User: I have a nanobody designed against a Gfo/Idh/MocA-like oxidoreductase C-terminal domain-containing protein from Halogeometricum borinquense.

Target: MGATFLLVVPNEEQTLETGKTVYQYHVENSKYDDTLADLPPYQYFKNDLQQDGTFMIYEKPTTSVVDAGEPSMQEIQYKYEDDDHVVRDPEGLDLFIQSLETARENLQRDGDLSEGKDRTIEMCINLIEFAKKNEYGISF

Starting design: EVQLVESGGGVVQPGGSLRLSCVASRIDYFLPFVAWYRQTPGNQRDWLATINIFGDTEYADSVKGRFTVSRDNAKNTVYLQMNSLRPEDTALYYCRDEKHGYWGQGTLVTVSS

Predicted structure:
């Protein structure tokens, strides 16, 4: 199945159909700028917008990317998650980035870093940086 | 609200090839990360392959090397290229929007001599 990053923006609590609790918030389009942050295009998420402008941002690195990274994404999530299963601690967020950067290095060394994997890693790092900048969180 | 629509299924001899397509029922719905599954009667759906919006892919061991998932974002279409087909590949093939959990109704592939 592979791992996913869920951008969690604190506003209101919401339980997803998966049983995860997330914070639903009103994000104005002007704060989400895919050209500045190299995030997924706005049209990718516009169908998630609720009537009040709240949306959630998913992205999914492949299993081969997650497995190539150090430290383990699952270990980072477990160590740094809060009671809502969200990593907001900058140290935890930095370790997610380190895991992705290490994955890129390892995949490149082994000749397994496709353009698609490289783009996916870059986008996931940018999503985490976006979360850090706005005091949001990541749930893995 | 949104359904995925598979096409390209049919009857083919062993060793043959088919290309399946997956589109959304709404023209303005951009396909996110999409996976292919297949199902035989009486069994659960088996995951085959996944592709994200940047073209990064993942495959089940059972099809690696024979099946290739790809996408054309200009056409908003995801494909499954199936080569070296075997009778055990006979199944109903589905694409699934992995972000929202939308399924299609499936397209039938029959591999028989």
């Amino acid at each position: 199945m592979g791992a996913t990053f869920l951008l969690v923006v604190p506003n209101e609590e919401q339980t997803l159909e998966t049983g995860k609790t997330v914070y639903q918030y009103h994000v104005e389009n002007s704060k989400y700028d895919d050209t500045l942050a190299d995030l997924p295009p706005y049209q990718y998420f516009k169908n998630d917008l609720q009537q009040d402008g709240t949306f959630m941002i998913y992205e999914k690195p492949t299993t081969s990317v997650v497995d190539a990274g150090e430290p383990s994404m699952q270990e980072i999530q477990y160590k740094y998650e809060d009671d809502d299963h969200v990593v907001r601690d900058p140290e935890g967020l930095d370790l997610f980035i380190q895991s992705l950067e290490t994955a890129r290095e390892n995949l490149q060394r082994d000749g397994d870093l496709s353009e698609g994997k490289d783009r996916t890693i870059e986008m996931c790092i940018n999503l985490i940086e976006f979360a850090k900048k706005n005091e949001y969180g990541i749930s893995f | 609200e949104v359904q995925l629509v598979e096409s390209g299924g049919g009857v083919v001899q062993p060793g043959g090839s088919l290309r399946l397509s997956c589109v959304a029922s709404r023209i303005d719905y951009f396909l996110p990360f999409v996976a292919w599954y297949r199902q035989t009667p009486g069994n659960q759906r088996d995951w085959l392959a996944t592709i994200n919006i940047f073209g990064d892919t993942e495959y089940a061991d059972s099809v690696k090397g024979r099946f290739t998932v790809s996408r054309d974002n200009a056409k908003n279409t995801v494909y499954l290229q199936m080569n070296s087909l075997r009778p055990e590949d006979t199944a109903l093939y589905y694409c699934r929007d992995e972000k929202h959990g939308y399924w299609g109704q499936g397209t039938l592939v029959t591999v028989s001599s």

How does the binder sit?

Advisor: All structures and binding outcomes here are computed predictions, not measurements. Numbering runs sequentially along each chain, without an antibody scheme.

In the binder's CDR1 loop, Tyr29 rests on target Asn47, Phe30 and Pro32 on target Tyr44, and Phe33 on target Lys60. In CDR2, Ile53 meets target Pro40 and Tyr44, while Asn52, Phe54 and Asp56 engage the target helix carrying Lys117 and Thr120. Binder Asp56 and Glu58 reach target Thr62 and Thr63, respectively. In CDR3, Lys99 and His100 make polar contacts with target Asp48.

User: Trial 1 swaps in N52L and D56H. What happens?

Advisor: Predicted binding is weaker than for the start. Binder Asn52 originally hydrogen-bonds to target Thr120, while Asp56 bonds to target Thr62 and forms a salt bridge with target Lys117. The variant has no reliable placement, but losing the amide and the negative charge plausibly hurts.

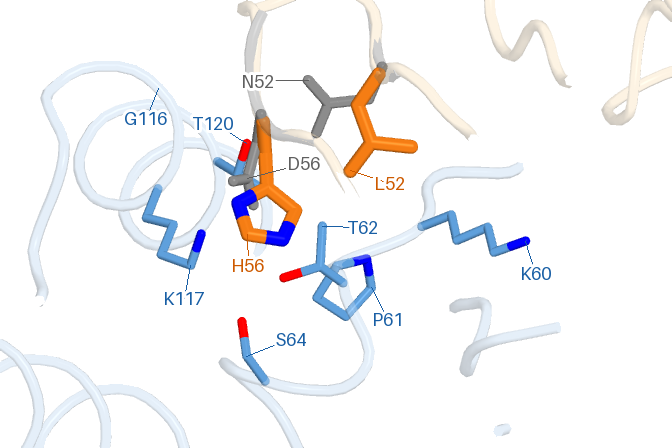
N52L and D56H overlaid on the earlier pose near target Thr62, Lys117 and Thr120, with old side chains gray, new ones orange and target residues blue. Dashes in these pictures mark polar contacts in a single prediction; the text follows the consensus of the predictions, so the two can differ.

User: What about F33W with D56E in trial 2?

Advisor: It scores below the start. Tryptophan enlarges the ring that meets target Lys60, and glutamate lengthens the acid facing target Lys117. Either may fit poorly, though the new contacts are uncertain.

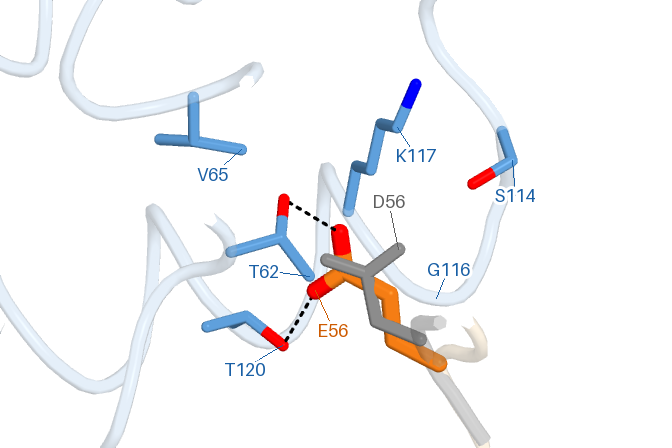
D56E beside target Thr62, Lys117 and Thr120.

User: And F54D with D56E in trial 3?

Advisor: This also scores below the start, without a dependable pose. Binder Phe54 lies against target Arg119, Thr120 and Met123. Aspartate could in principle pair with the arginine, but it gives up the ring's broad nonpolar surface. The second swap clouds the cause.

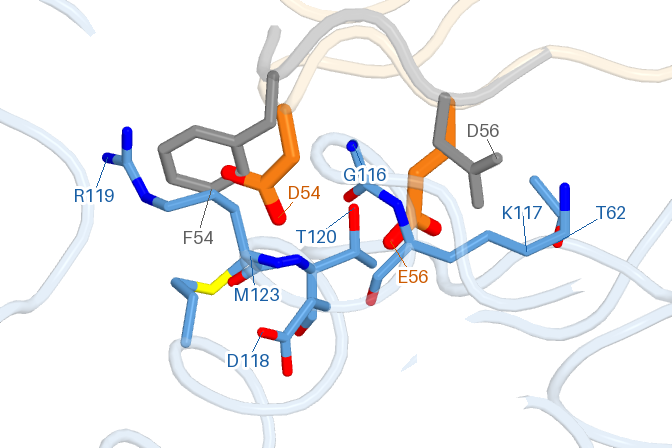
F54D and D56E overlaid on the earlier pose near target Lys117, Arg119 and Met123.

User: Trial 4 is T57D alone. How does it fare?

Advisor: Predicted binding is stronger, making this the best design so far. Binder Thr57 only grazes target Thr62 and Lys117, whereas Asp57 forms a salt bridge with that lysine and bonds to it through its own backbone. The pose shifts: binder Asn52 and Asp56 gain hydrogen bonds to the backbones of target Lys60 and Thr62, respectively, and Asp56 leaves target Gly116. A second acid seems to suit the lysine's positive charge.

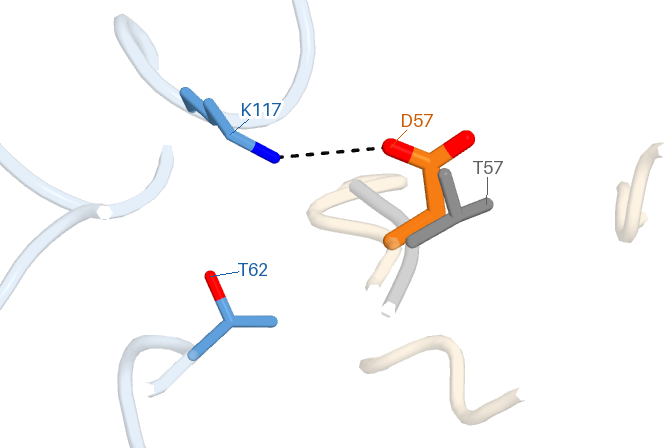
T57D beside target Thr62 and Lys117.

User: Building on that, what does N52D do in trial 5?

Advisor: It scores far below the best design so far. Binder Asn52 bonds to target Thr120 and the Lys60 backbone while touching target Glu59. The variant cannot be placed confidently, but aspartate lacks the amide's hydrogen-bond donor and might repel that glutamate.

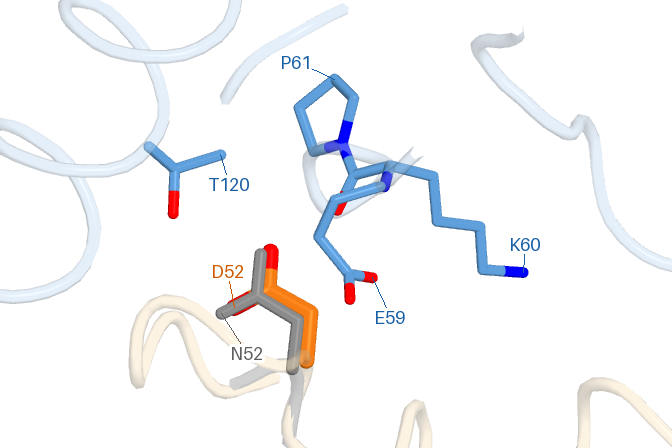
N52D overlaid on the earlier pose near target Glu59, Lys60 and Thr120.

User: Trial 6 combines I53L and D57K. What follows?

Advisor: Predicted binding is much weaker, and the pose is uncertain. Lysine puts a positive charge where binder Asp57 pairs with target Lys117, suggesting repulsion. Leucine also reshapes the side chain against target Pro40, Tyr44 and Glu59, so either swap could contribute.

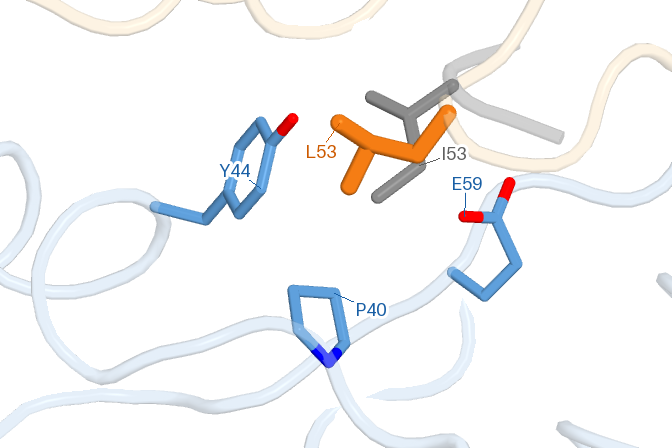
I53L beside target Pro40, Tyr44 and Glu59.

User: How about D28N and F33E in trial 7?

Advisor: The pair scores far below the best design so far. Binder Asp28 only brushes target Asn47, while Phe33 leans on target Lys60. Losing the ring seems the likelier cause, but there is no trustworthy pose to confirm it.

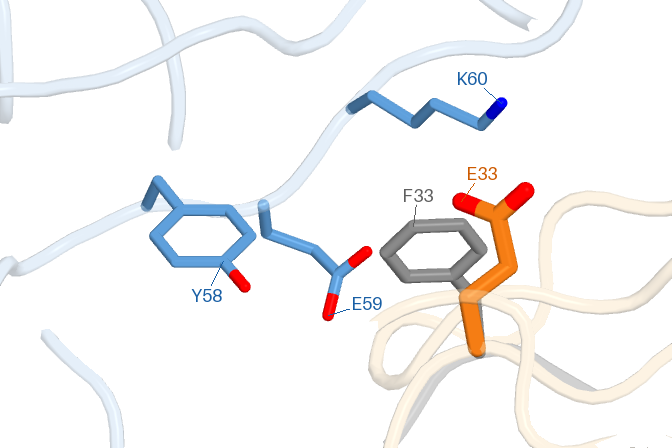
F33E overlaid on the earlier pose near target Tyr58, Glu59 and Lys60.

User: And D56W by itself in trial 8?

Advisor: Much weaker binding is predicted, with no clear placement. Binder Asp56 nestles among target Thr62, Lys117 and Thr120, bonding to the side chain and backbone of Thr62 and pairing with the lysine. A bulky, neutral ring probably cannot reproduce that arrangement.

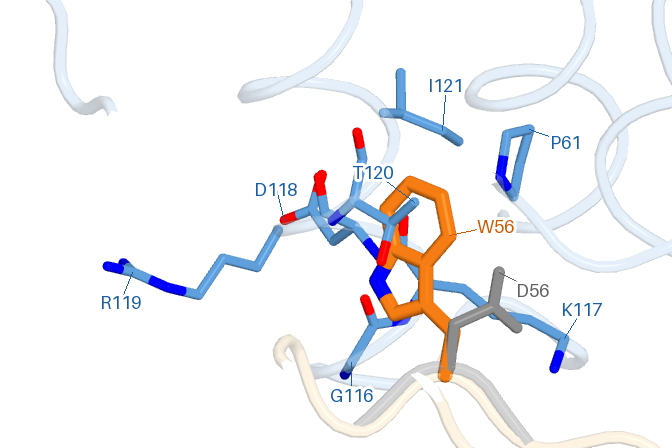
D56W overlaid on the earlier pose near target Pro61, Lys117 and Thr120.

User: Trial 9 brings F30V and I53F. What is the result?

Advisor: It scores above the best design so far, and both swaps carry forward. Binder Val30 keeps the contact with target Tyr44 and adds Gln43. Binder Phe53 retains target Pro40 and Tyr44 and trades Glu59 for Pro41, while binder Phe54 leaves target Thr120. An aromatic ring plausibly suits this proline and tyrosine surface, although neither swap is isolated.

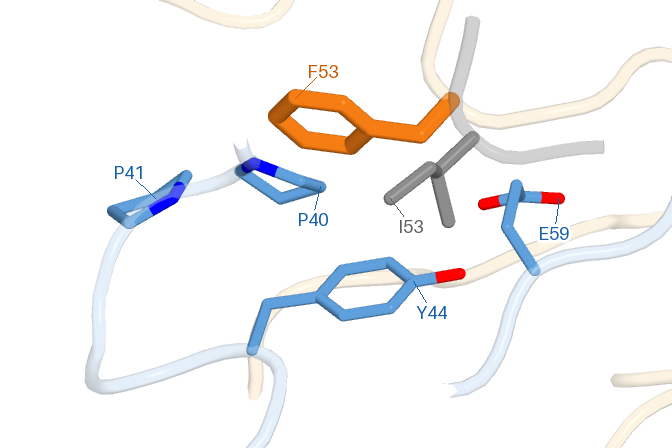
I53F beside target Pro40, Pro41, Tyr44 and Glu59.

User: What do Y29V and E58N do in trial 10?

Advisor: They make predicted binding much weaker. Binder Tyr29 hardly reaches target Asn47, but Glu58 now hydrogen-bonds to target Thr62 and the backbones of Thr63 and Ser64. Asparagine may be too short for that, though the variant's pose is unresolved.

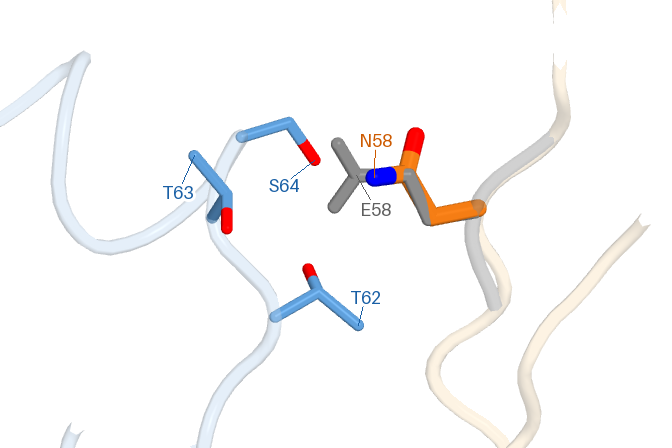
E58N overlaid on the earlier pose near target Thr62, Thr63 and Ser64.

User: Trial 11 is D57T. How does it compare?

Advisor: It scores below the best design so far. Binder Thr57 keeps the backbone hydrogen bond to target Lys117 but loses the salt bridge, suggesting that the charge itself helps. Asp57 stays in the binder.

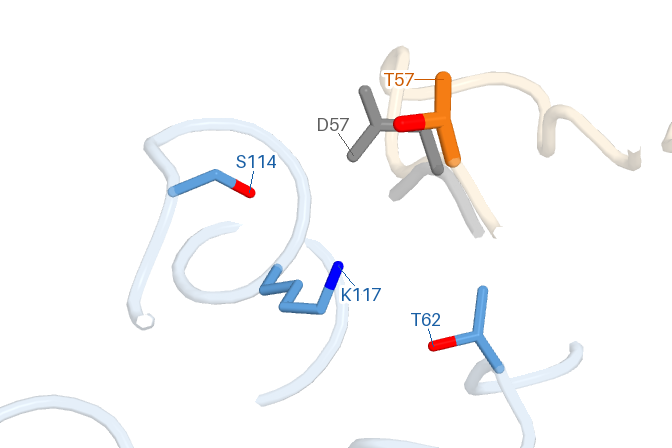
D57T beside target Thr62, Ser114 and Lys117.

User: What about Y29F with G55P in trial 12?

Advisor: Predicted binding is far weaker, with no credible pose. Binder Tyr29 only skims target Asn47, as Gly55 does target Ser114 and Gly116, so contacts explain little. Proline's rigid backbone may distort CDR2.

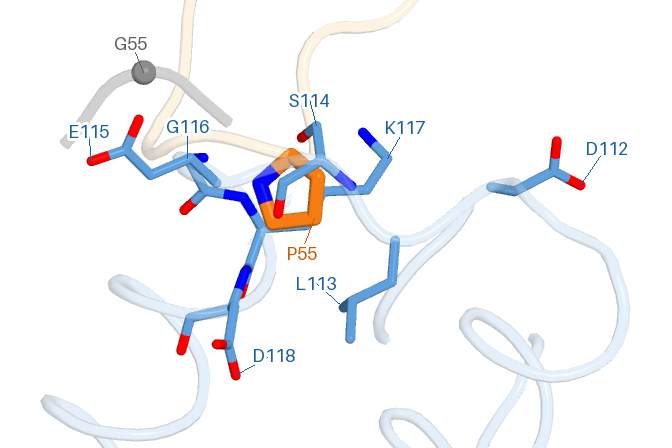
G55P overlaid on the earlier pose near target Ser114, Gly116 and Lys117.

User: And V30F with F33Q in trial 13?

Advisor: This scores below the best design so far. Binder Phe30 keeps target Tyr44 but loses Gln43. Binder Gln33 gives up the ring's packing against target Tyr58 and Lys60, and its backbone bonds to target Glu59. Binder Phe53 also trades target Pro41 for Glu59, and binder Glu58 loses packing with target Thr63. The lost packing may outweigh the gains.

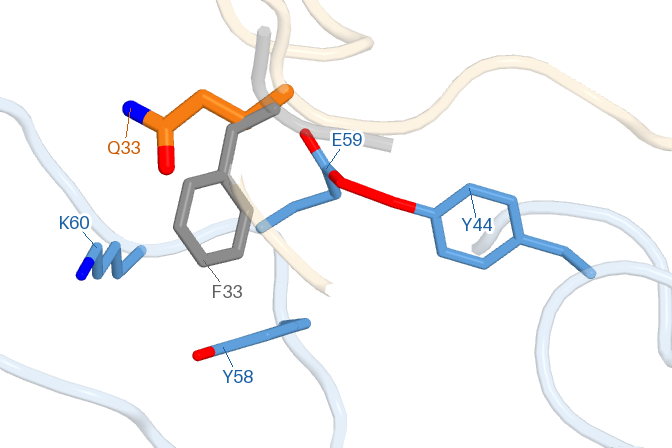
F33Q beside target Tyr58, Glu59 and Lys60.

User: Trial 14 pairs P32V with K99V. What happens?

Advisor: Stronger binding is predicted, so this becomes the best design so far. Binder Val32 keeps the contact with target Tyr44, and Val99 stays against target Tyr58 while losing the salt bridge to Asp48. Binder Phe33 gains target Pro61 and Thr62. That salt bridge appears dispensable, perhaps offset by better seating of the ring.

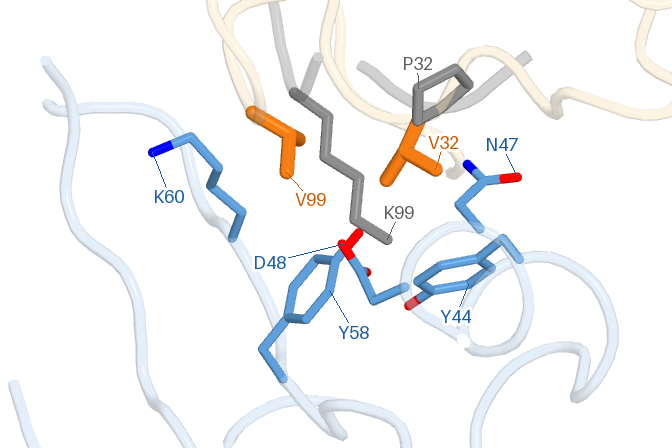
P32V and K99V beside target Tyr44, Asp48 and Tyr58.

User: How do F33E and N52S fare in trial 15?

Advisor: They score far below the best design so far. Binder Glu33 gains a salt bridge with target Lys60 but loses Pro61 and Thr62. Binder Ser52 bonds to target Glu59 and Thr120 but no longer to the Lys60 backbone. Neighbouring CDR2 residues gain contacts too, yet these additions apparently cannot make up for what is lost.

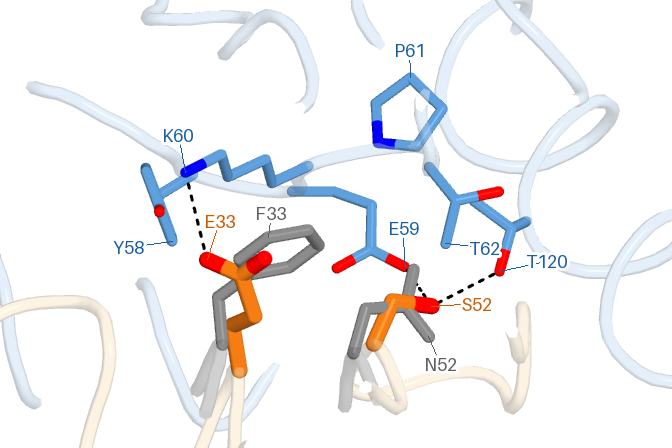
F33E and N52S beside target Glu59, Lys60 and Thr120.

User: Trial 16 is F54M alone. What changes?

Advisor: Predicted binding is weaker. Binder Phe54 spans target Pro40, Pro41, Arg119 and Met123. Methionine keeps only the arginine, adding a bond to it from its own backbone. A broad ring seems to bridge the target's loop and helix better than a flexible chain.

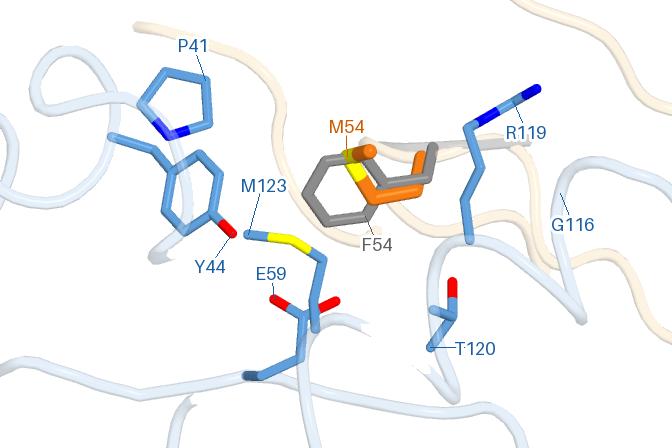
F54M beside target Pro41, Arg119 and Met123.

User: What about F53Y and E58Q in trial 17?

Advisor: The pair scores above the best design so far and is kept. Binder Tyr53 preserves the contacts with target Pro41 and Tyr44. Binder Gln58 retains glutamate's contacts with target Thr62, Ser64 and the Thr63 backbone, adding a hydrogen bond to the Thr63 side chain. Binder Phe33 also reaches target Gly2. The new bond may help, but the swaps' effects cannot be separated.

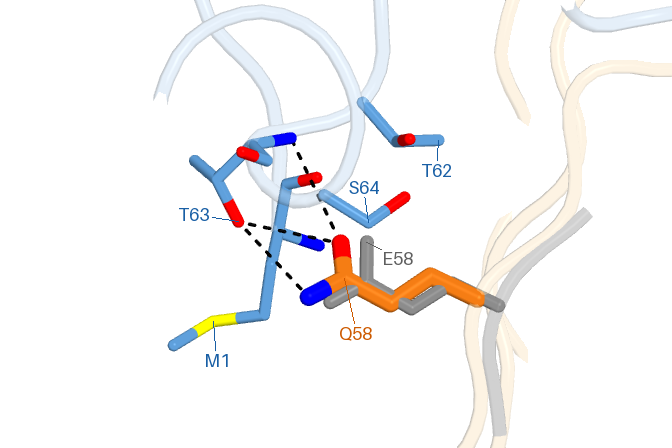
E58Q beside target Thr62, Thr63 and Ser64.

User: And D28T with V32K in trial 18?

Advisor: Predicted binding is much weaker, and no reliable pose emerges. Binder Asp28 scarcely meets target Asn47, whereas Val32 sits against target Tyr44. A long, charged lysine may fit badly there.

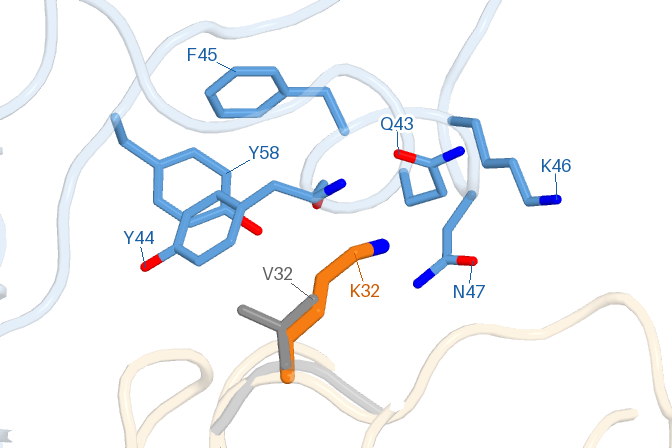
V32K overlaid on the earlier pose near target Tyr44, Asn47 and Tyr58.

User: Which design is best overall?

Advisor: The design from trial 17 scores far above the start and has a confidently predicted interface. It carries F30V, P32V, I53Y, T57D, E58Q and K99V.

Final design: EVQLVESGGGVVQPGGSLRLSCVASRIDYVLVFVAWYRQTPGNQRDWLATINYFGDDQYADSVKGRFTVSRDNAKNTVYLQMNSLRPEDTALYYCRDEVHGYWGQGTLVTVSS

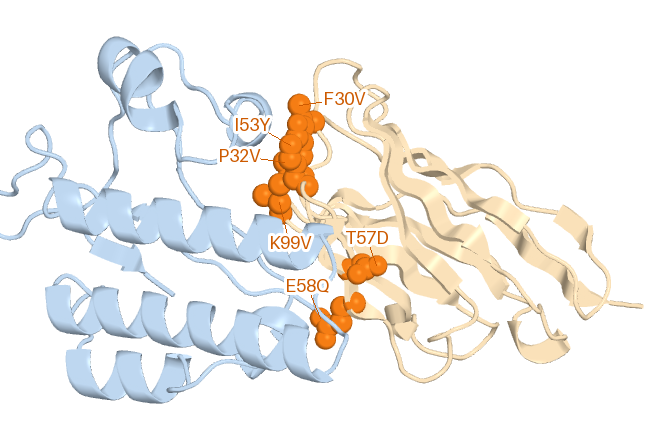
The final complex, with the target pale blue, the binder pale orange and side chains that differ from the start as orange spheres.

User: What does this target want from a binder?

Advisor: The predictions favor a precise polar core in CDR2: Asn52 for target Glu59, Lys60 and Thr120, and Asp56 for target Thr62 and Lys117. Single swaps support both, along with binder Phe54 between target Pro41 and Met123. They also support binder Asp57, although the final model shows only its backbone bond to target Lys117.

On the less direct evidence of paired swaps, they favor binder Phe33 along target Lys60 to Thr62, an aromatic at binder position 53 against target Pro41 and Tyr44, and binder Gln58 beside target Thr63. Compact valines at binder positions 30, 32 and 99 appear to suit the surface around target Gln43, Tyr44 and Tyr58.

The predictions disfavor an acid at binder position 52, methionine at 54 and tryptophan at 56. More tentatively, they argue against polar replacements at 33, lysine at 32 or 57, proline at 55 and a shorter side chain at 58.